Target, the phosphorelay protein LuxU from Vibrio brasiliensis: MEYSCTELNYLINNVCFGNEADAMSLIKNLRSEILALGICCDPTSQSFVSIEDISSRKHKLVGSSGLLGLFSLSKYLREIVFIDGQFEYNYYTFVASIRAIISYLDELIRQLGKGKSYRCTCHIE

Starting nanobody, numbered sequentially along its chain: QVQLQESGGGLVQPGGSLRLSCAASGTISELDSLGWYRQAPGKERELVASIVDPPNTKYAESVEGRFTISRDNVKNTLYLQMNSLKPEDTAMYYCRDFLYQSWGQGTQVTVSS

All structures and binding effects here are predicted from modelled interfaces, not measured.

## Mutant 1

Is predicted binding preserved, improved, or reduced following L34M and F98Y? Greatly reduced, so the starting design remains the template. The binder's Leu34, in CDR1, has no lasting contact with LuxU, while its Phe98, in CDR3, lies against target Leu35, Gly38 and Ile39. A tyrosine hydroxyl may suit that nonpolar patch poorly, but the mutant cannot be placed reliably, and either edit could be responsible.

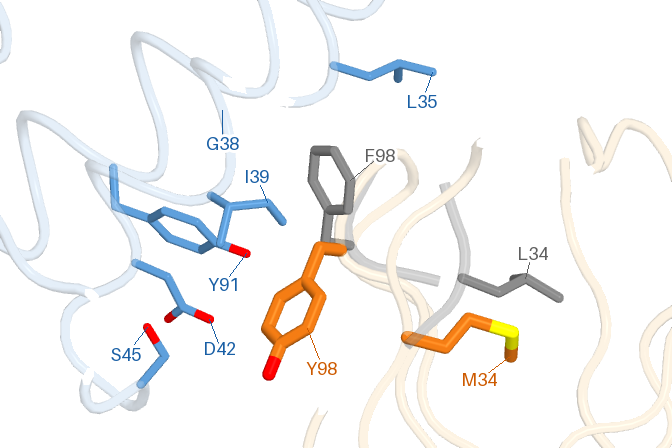
F98Y and L34M near target Leu35, Gly38 and Ile39, with old side chains gray, new ones orange and target residues blue. Here and below, any dashes link polar atoms that lie close in one sampled model; a bond that most other predictions lack is treated as absent in the text.

## Mutant 2

Up, down, or flat: predicted binding after K58L and R96I? Far down, and the template stays. The binder's Lys58, in CDR2, makes no regular contact, but its Arg96, in CDR3, forms a salt bridge with target Asp42 and a hydrogen bond to Thr44. Isoleucine can supply neither, which makes R96I the likelier cause, although no dependable complex emerges.

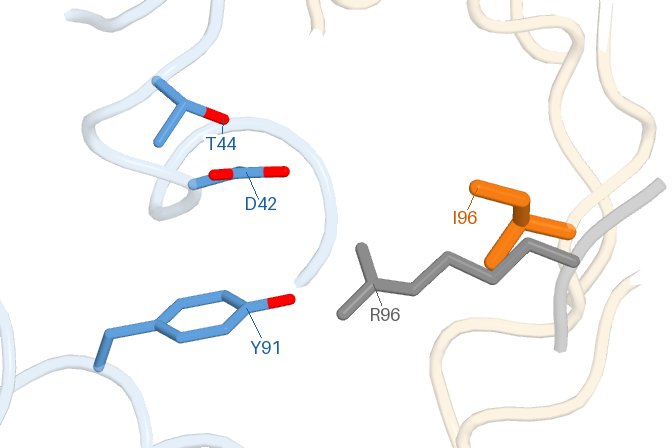
R96I beside target Asp42, Thr44 and Tyr91.

## Mutant 3

Do D32R and N56R affect how the binder is predicted to bind LuxU? They seem to: binding weakens sharply, and both are set aside. The binder's Asp32, in CDR1, pairs with target Arg31 and rests on Leu35. Its Asn56, in CDR2, hydrogen-bonds to target Ser32 and touches Ala36. The mutant's position is uncertain, but D32R plausibly turns attraction to Arg31 into repulsion.

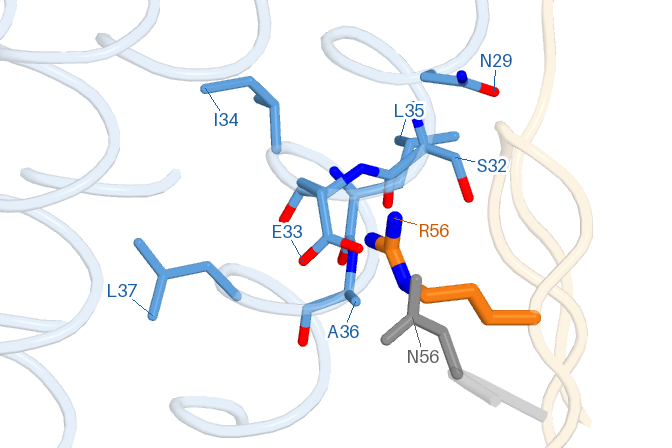
N56R, laid onto the earlier design's pose, near target Asn29, Ser32, Glu33 and Ala36.

## Mutant 4

Does L99I preserve, improve, or reduce predicted binding? It reduces it, so leucine stays. The binder's Leu99, in CDR3, nestles against target Leu35, Ile98 and Arg99, with a backbone hydrogen bond to that arginine. The isoleucine mutant has no reliable placement. Isoleucine is just as hydrophobic but branches nearer the backbone, so shape probably matters here.

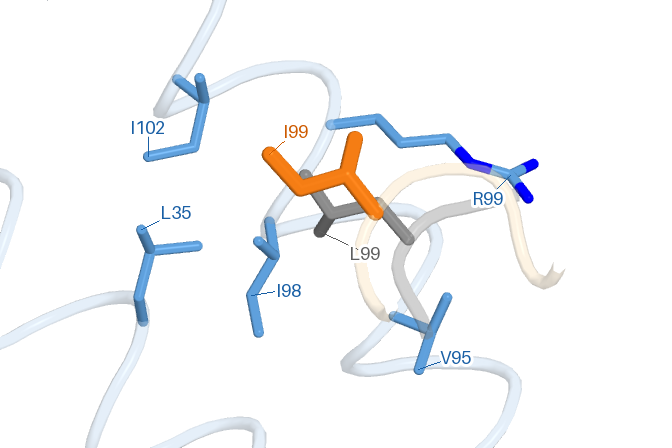
L99I among target Leu35, Ile98 and Arg99.

## Mutant 5

After D53S and F98L, is predicted binding up, down, or flat? Far down, and neither edit is kept. The binder's Asp53, in CDR2, only grazes target Ser32, whereas its Phe98 covers target Leu35, Gly38 and Ile39. Leucine may fail to replace the ring's broad face, but the model settles on no clear complex and the edits cannot be separated.

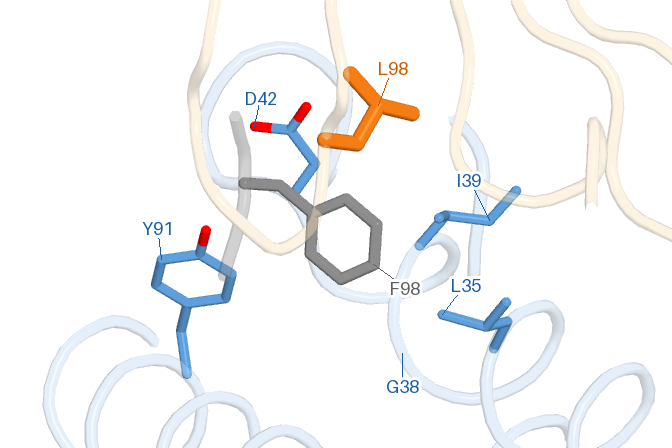
F98L near target Leu35, Gly38 and Ile39.

## Mutant 6

Does S29I affect predicted binding? It doesn't appear to, and the template is unchanged. The binder's Ser29, in CDR1, brushes target Arg31 and Asp106, and isoleucine only brushes Asp106. A larger hydrophobic side chain apparently finds little to bury against at this charged edge.

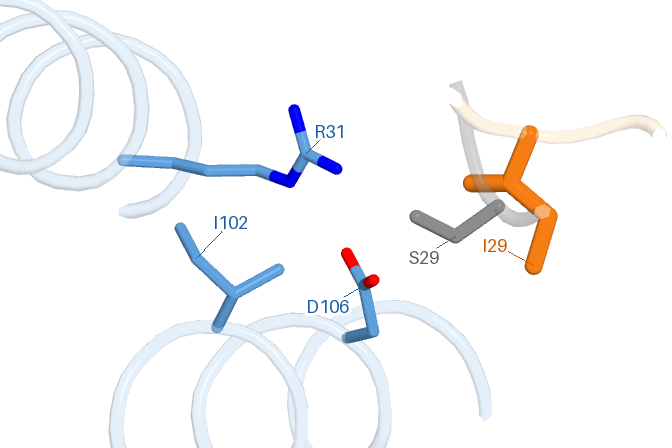
S29I near target Arg31, Ile102 and Asp106.

## Mutant 7

Is predicted binding preserved, improved, or reduced following S33A and N56R? Improved, and this mutant becomes the template. In CDR1, the binder's Ser33 barely reaches target Leu35, whereas alanine sets its methyl group against Ile39, a good nonpolar match. The binder's Arg56 trades asparagine's hydrogen bond to target Ser32 for one to Asn29, and lies along Ser32 and Glu33.

Elsewhere, binder Asp53 gains a salt bridge and a backbone hydrogen bond with target Arg31. Binder Phe98 leaves target Leu35 and Gly38, and binder Arg96 loses its bond to Thr44. Neither edit can claim the gain alone, but the tolerance of N56R here suggests that D32R caused the loss in mutant 3.

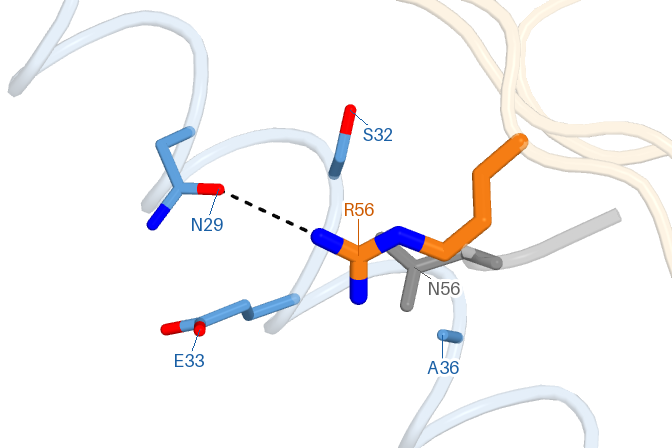
N56R near target Asn29, Ser32 and Glu33, with the old binder laid onto the new pose.

## Mutant 8

Up, down, or flat: modelled binding after the CDR3 edits F98Y and Y100W? Down, so the template holds. Like phenylalanine in this template, the binder's Tyr98 contacts target Ile39 and Asp42 and makes a backbone hydrogen bond to Tyr91. Tryptophan gives up binder Tyr100's faint contact with target Arg99, and framework Tyr37 parts from target Ser45. These small differences do not clearly explain the decline.

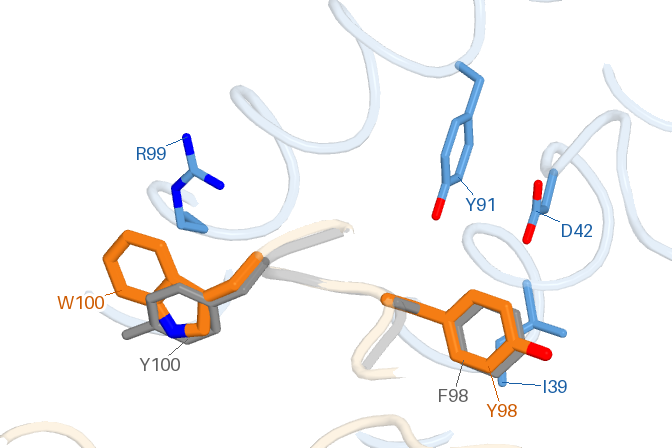
F98Y and Y100W near target Ile39, Asp42, Tyr91 and Arg99.

## Mutant 9

Do V52F and F98M affect predicted binding? They seem to: it weakens greatly, and both are dropped. The binder's Val52, in CDR2, fits against Ser32 and Leu35 on a target helix, where phenylalanine may be too bulky. Methionine also replaces the rigid ring over target Ile39 and Asp42 with a flexible chain. Without a trustworthy complex, both explanations remain open.

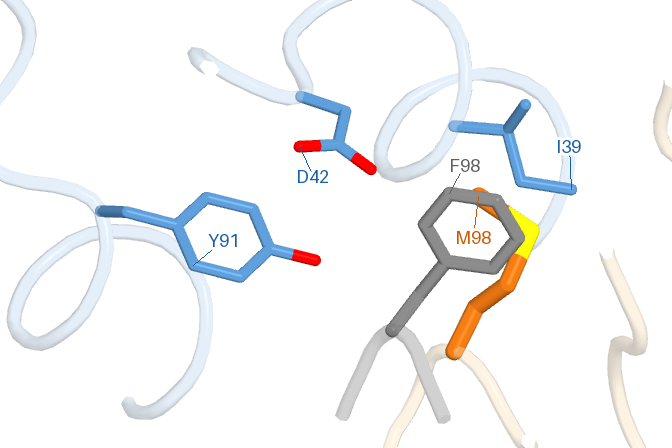
F98M near target Ile39, Asp42 and Tyr91.

## Mutant 10

Following E30S, is predicted binding preserved, improved, or reduced? Improved, and the edit joins S33A and N56R in the template. Neither glutamate nor serine at this CDR1 position touches LuxU consistently. Binder Pro54 gains contact with target Ser32 while binder Arg56 loses it. Removing a charge or altering the loop's preferred shape might help, but the contacts do not reveal why.

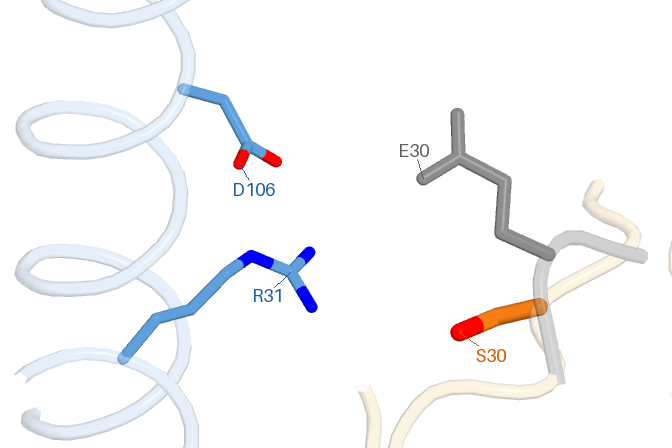
E30S with target Arg31 and Asp106.

## Mutant 11

Does predicted binding go up, go down, or stay flat after V52L and F98Y? Down, and the template stays. The binder shifts on LuxU, and its Leu52 meets target Ile39 instead of Ser32 and Leu35. Its Tyr98 contacts target Asp42 and Ser45, losing Ile39 and the bond to Tyr91. Binder Pro54 also lifts away from target Lys28, Arg31 and Ser32. The larger side chains may displace the binder, and new contacts elsewhere do not appear to compensate.

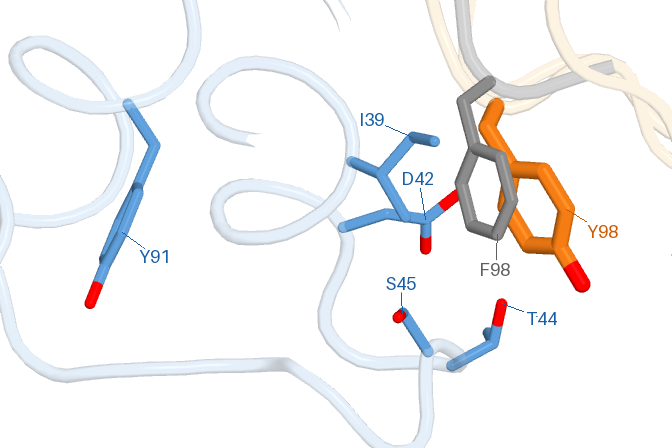
F98Y near target Ile39, Asp42, Ser45 and Tyr91.

## Mutant 12

Do F98Y and Q101P change the binding expected of the template? They seem to: it weakens greatly, and neither is adopted. In CDR3, the binder's Gln101 rests on target Tyr91, and proline extends that contact to Tyr92 and Val95. However, binder Tyr98 keeps only target Ile39, losing Asp42 and the backbone bond to Tyr91. Proline's constrained backbone may distort the loop, though its effect is not isolated.

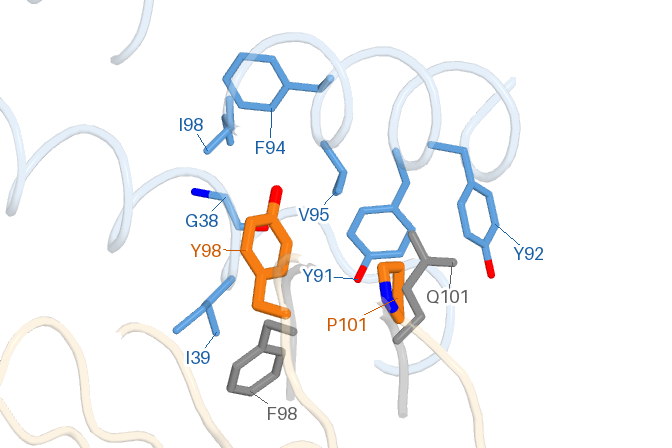
F98Y and Q101P near target Ile39, Tyr91, Tyr92 and Val95.

## Mutant 13

Is predicted binding preserved, improved, or reduced following D32E and R96M? Greatly reduced, leaving the template as it is. The binder's Glu32 keeps the salt bridge to target Arg31 but loses Leu35. Uncharged Met96 merely skims target Asp42, where arginine formed a salt bridge. Binder Lys58 also comes close to target Arg57, a like charge. As with R96I, the missing partner for Asp42 is a likely contributor.

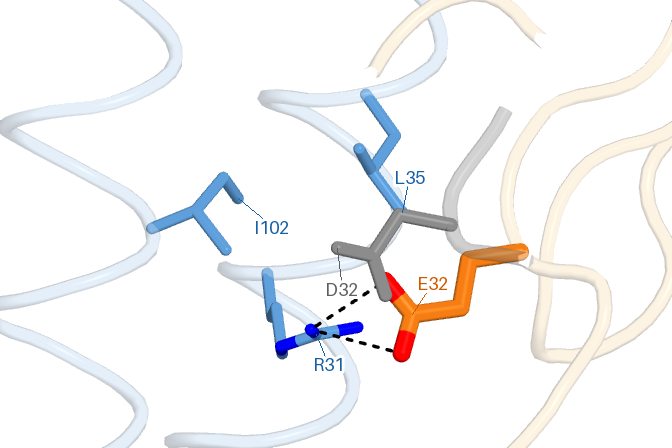
D32E near target Arg31, Leu35 and Ile102.

## Mutant 14

Up, down, or flat: computed binding after V52L and P54N? Far down, so both are discarded. In the template's CDR2, Val52 contacts target Ser32 and Leu35, and Pro54 lies against target Lys28, Arg31 and Ser32. The mutant finds no convincing position. Extra bulk at binder position 52 and the loss of proline's rigidity could each spoil this close fit.

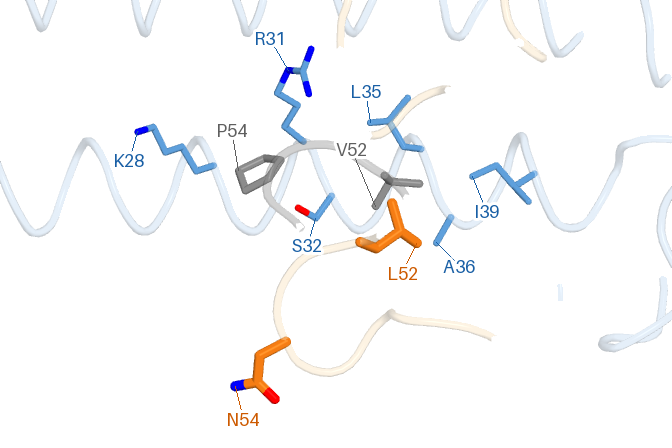
V52L and P54N near target Lys28, Arg31, Ser32 and Leu35.

## Mutant 15

Does Q101V affect predicted binding? It seems to: binding weakens, and glutamine stays. The binder's Val101 keeps glutamine's contact with target Tyr91 and adds Tyr92, so the contacts do not explain the loss. As with proline here, broader nonpolar contact brings no better outcome, perhaps because the loop prefers a flexible, polar residue.

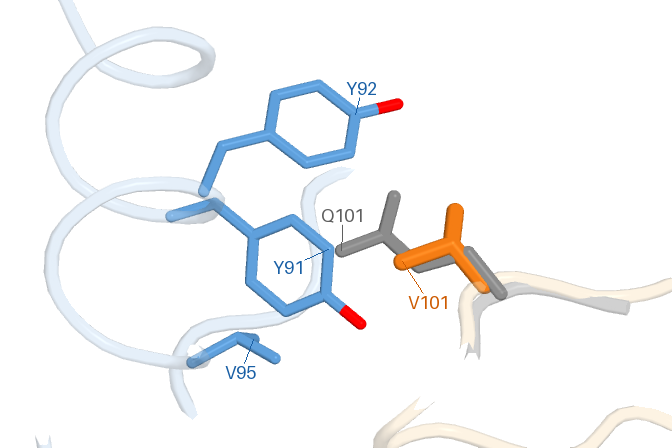
Q101V beside target Tyr91, Tyr92 and Val95.

## Mutant 16

Does A33R preserve, improve, or reduce modelled binding? It reduces it greatly, so alanine remains. The binder's Arg33 lies on target Leu35 instead of Ile39. Binder Asp53 loses its bonds to target Arg31, and binder Pro54 leaves Lys28. A long, charged side chain probably cannot fit this nonpolar spot without pushing CDR2 out of place.

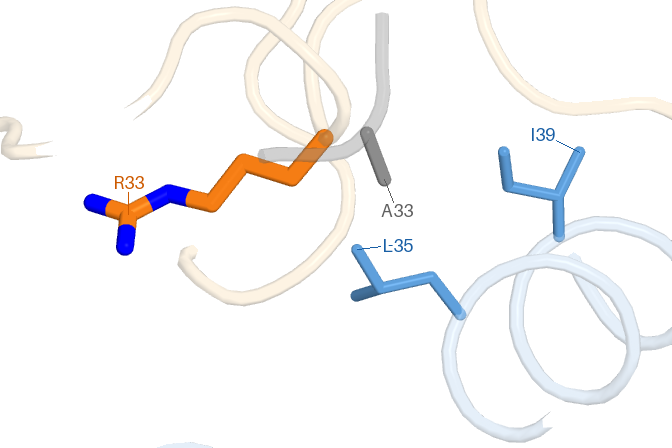
A33R near target Leu35 and Ile39.

## Mutant 17

After R56D and L99Q, is predicted binding up, down, or flat? Far down, and the template holds. The binder's Arg56 now rests on target Ala36, and aspartate would bring a negative charge to the helix carrying Glu33. L99Q puts a polar amide where leucine meets target Leu35 and Ile98. Either could be costly, and the mutant yields no reliable complex.

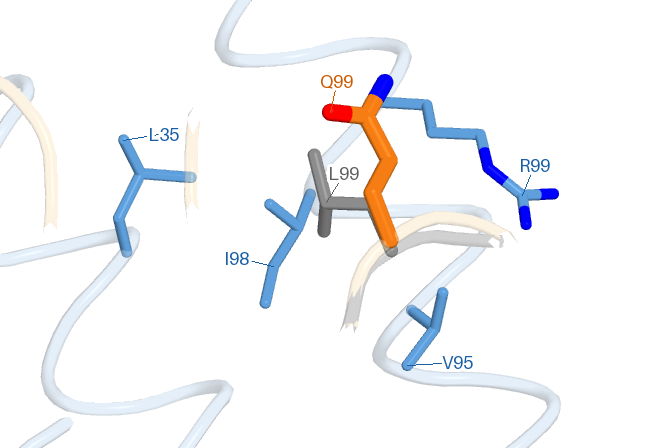
L99Q, laid onto the earlier design's pose, near target Leu35, Ile98 and Arg99.

## Mutant 18

Do A33I and Q101V affect predicted binding? They seem to: it weakens sharply, and both are left out. The template's Ala33 and Gln101 contact target Ile39 and Tyr91 respectively, while the mutant cannot be positioned with confidence. Q101V alone costs less, so A33I probably adds to the loss. Together with A33R, this suggests little spare room at binder position 33.

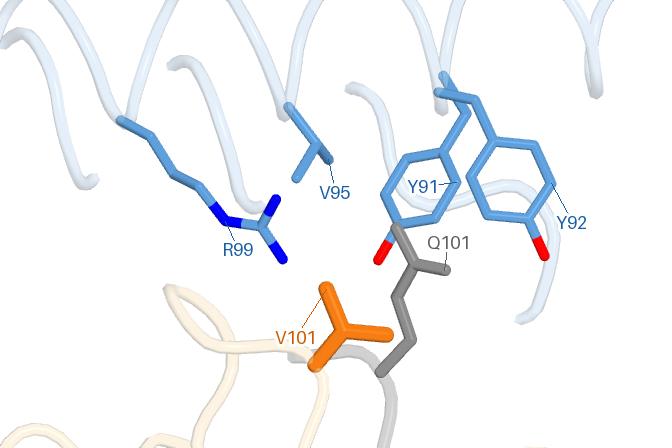
Q101V near target Tyr91, Tyr92 and Val95.

## Mutant 19

Is predicted binding preserved, improved, or reduced following D32S and R96K? Preserved, and with no clear gain the template stays. The binder's Ser32 replaces the salt bridge to target Arg31 with a hydrogen bond and still touches Leu35. Its Lys96 keeps the salt bridge to target Asp42 and adds a hydrogen bond to Tyr91, as does binder Gln101. Both sites apparently accept substitutes that maintain their polar pairings.

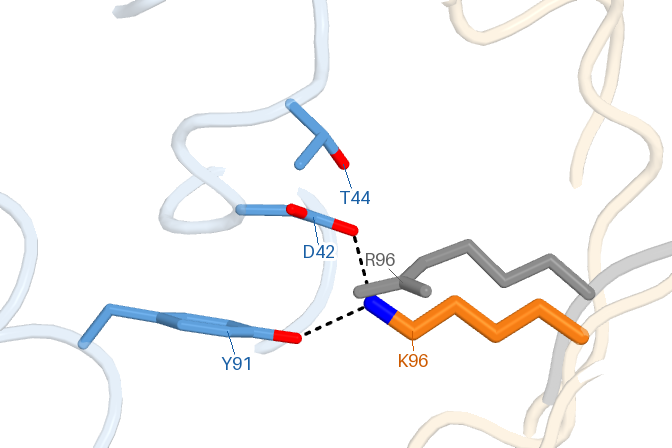
R96K beside target Asp42, Thr44 and Tyr91.

## What LuxU wants from a binder

The best design is mutant 10, carrying E30S, S33A and N56R: QVQLQESGGGLVQPGGSLRLSCAASGTISSLDALGWYRQAPGKERELVASIVDPPRTKYAESVEGRFTISRDNVKNTLYLQMNSLKPEDTAMYYCRDFLYQSWGQGTQVTVSS

It is predicted to bind far better than the starting nanobody, with moderate confidence in the modelled interface.

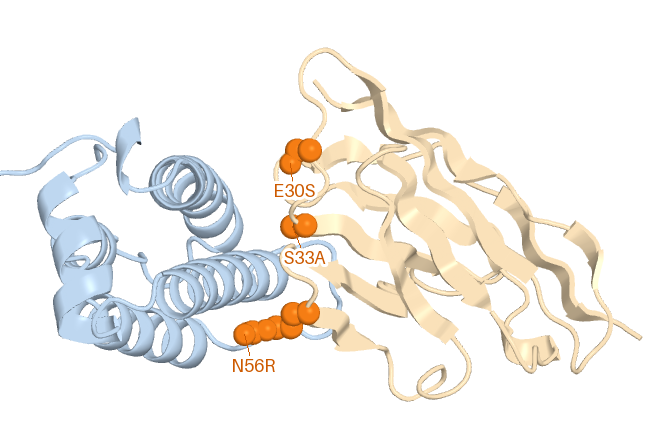
The whole final complex, with the target pale blue, the binder pale orange and side chains that differ from the start as orange spheres.

The predictions favor closely fitted nonpolar side chains over target Leu35, Ile39 and Ile98. On the binder, that means a small alanine at 33, valine at 52, phenylalanine at 98 and leucine at 99, with Pro54 against the neighbouring stretch of helix. Framework Tyr37 and Trp103 extend the interface to target Thr44.

Around this core, the predictions favor a positive arginine or lysine at binder position 96 for target Asp42. Target Arg31 is met by binder Asp53 and by aspartate at 32, where serine also serves alongside R96K. Glutamine is preferred at binder position 101, against target Tyr91. Serine at 30 helps without direct contact, while arginine at 56 is supported only as part of a pair.

They disfavor bulk at binder positions 33 and 52, a positive charge facing target Arg31, an uncharged residue facing target Asp42, and replacement of binder Phe98 or Leu99. Many of these lessons rest on paired edits, so the firmest cautions come from the single edits: avoid isoleucine at 99, valine at 101 and arginine at 33.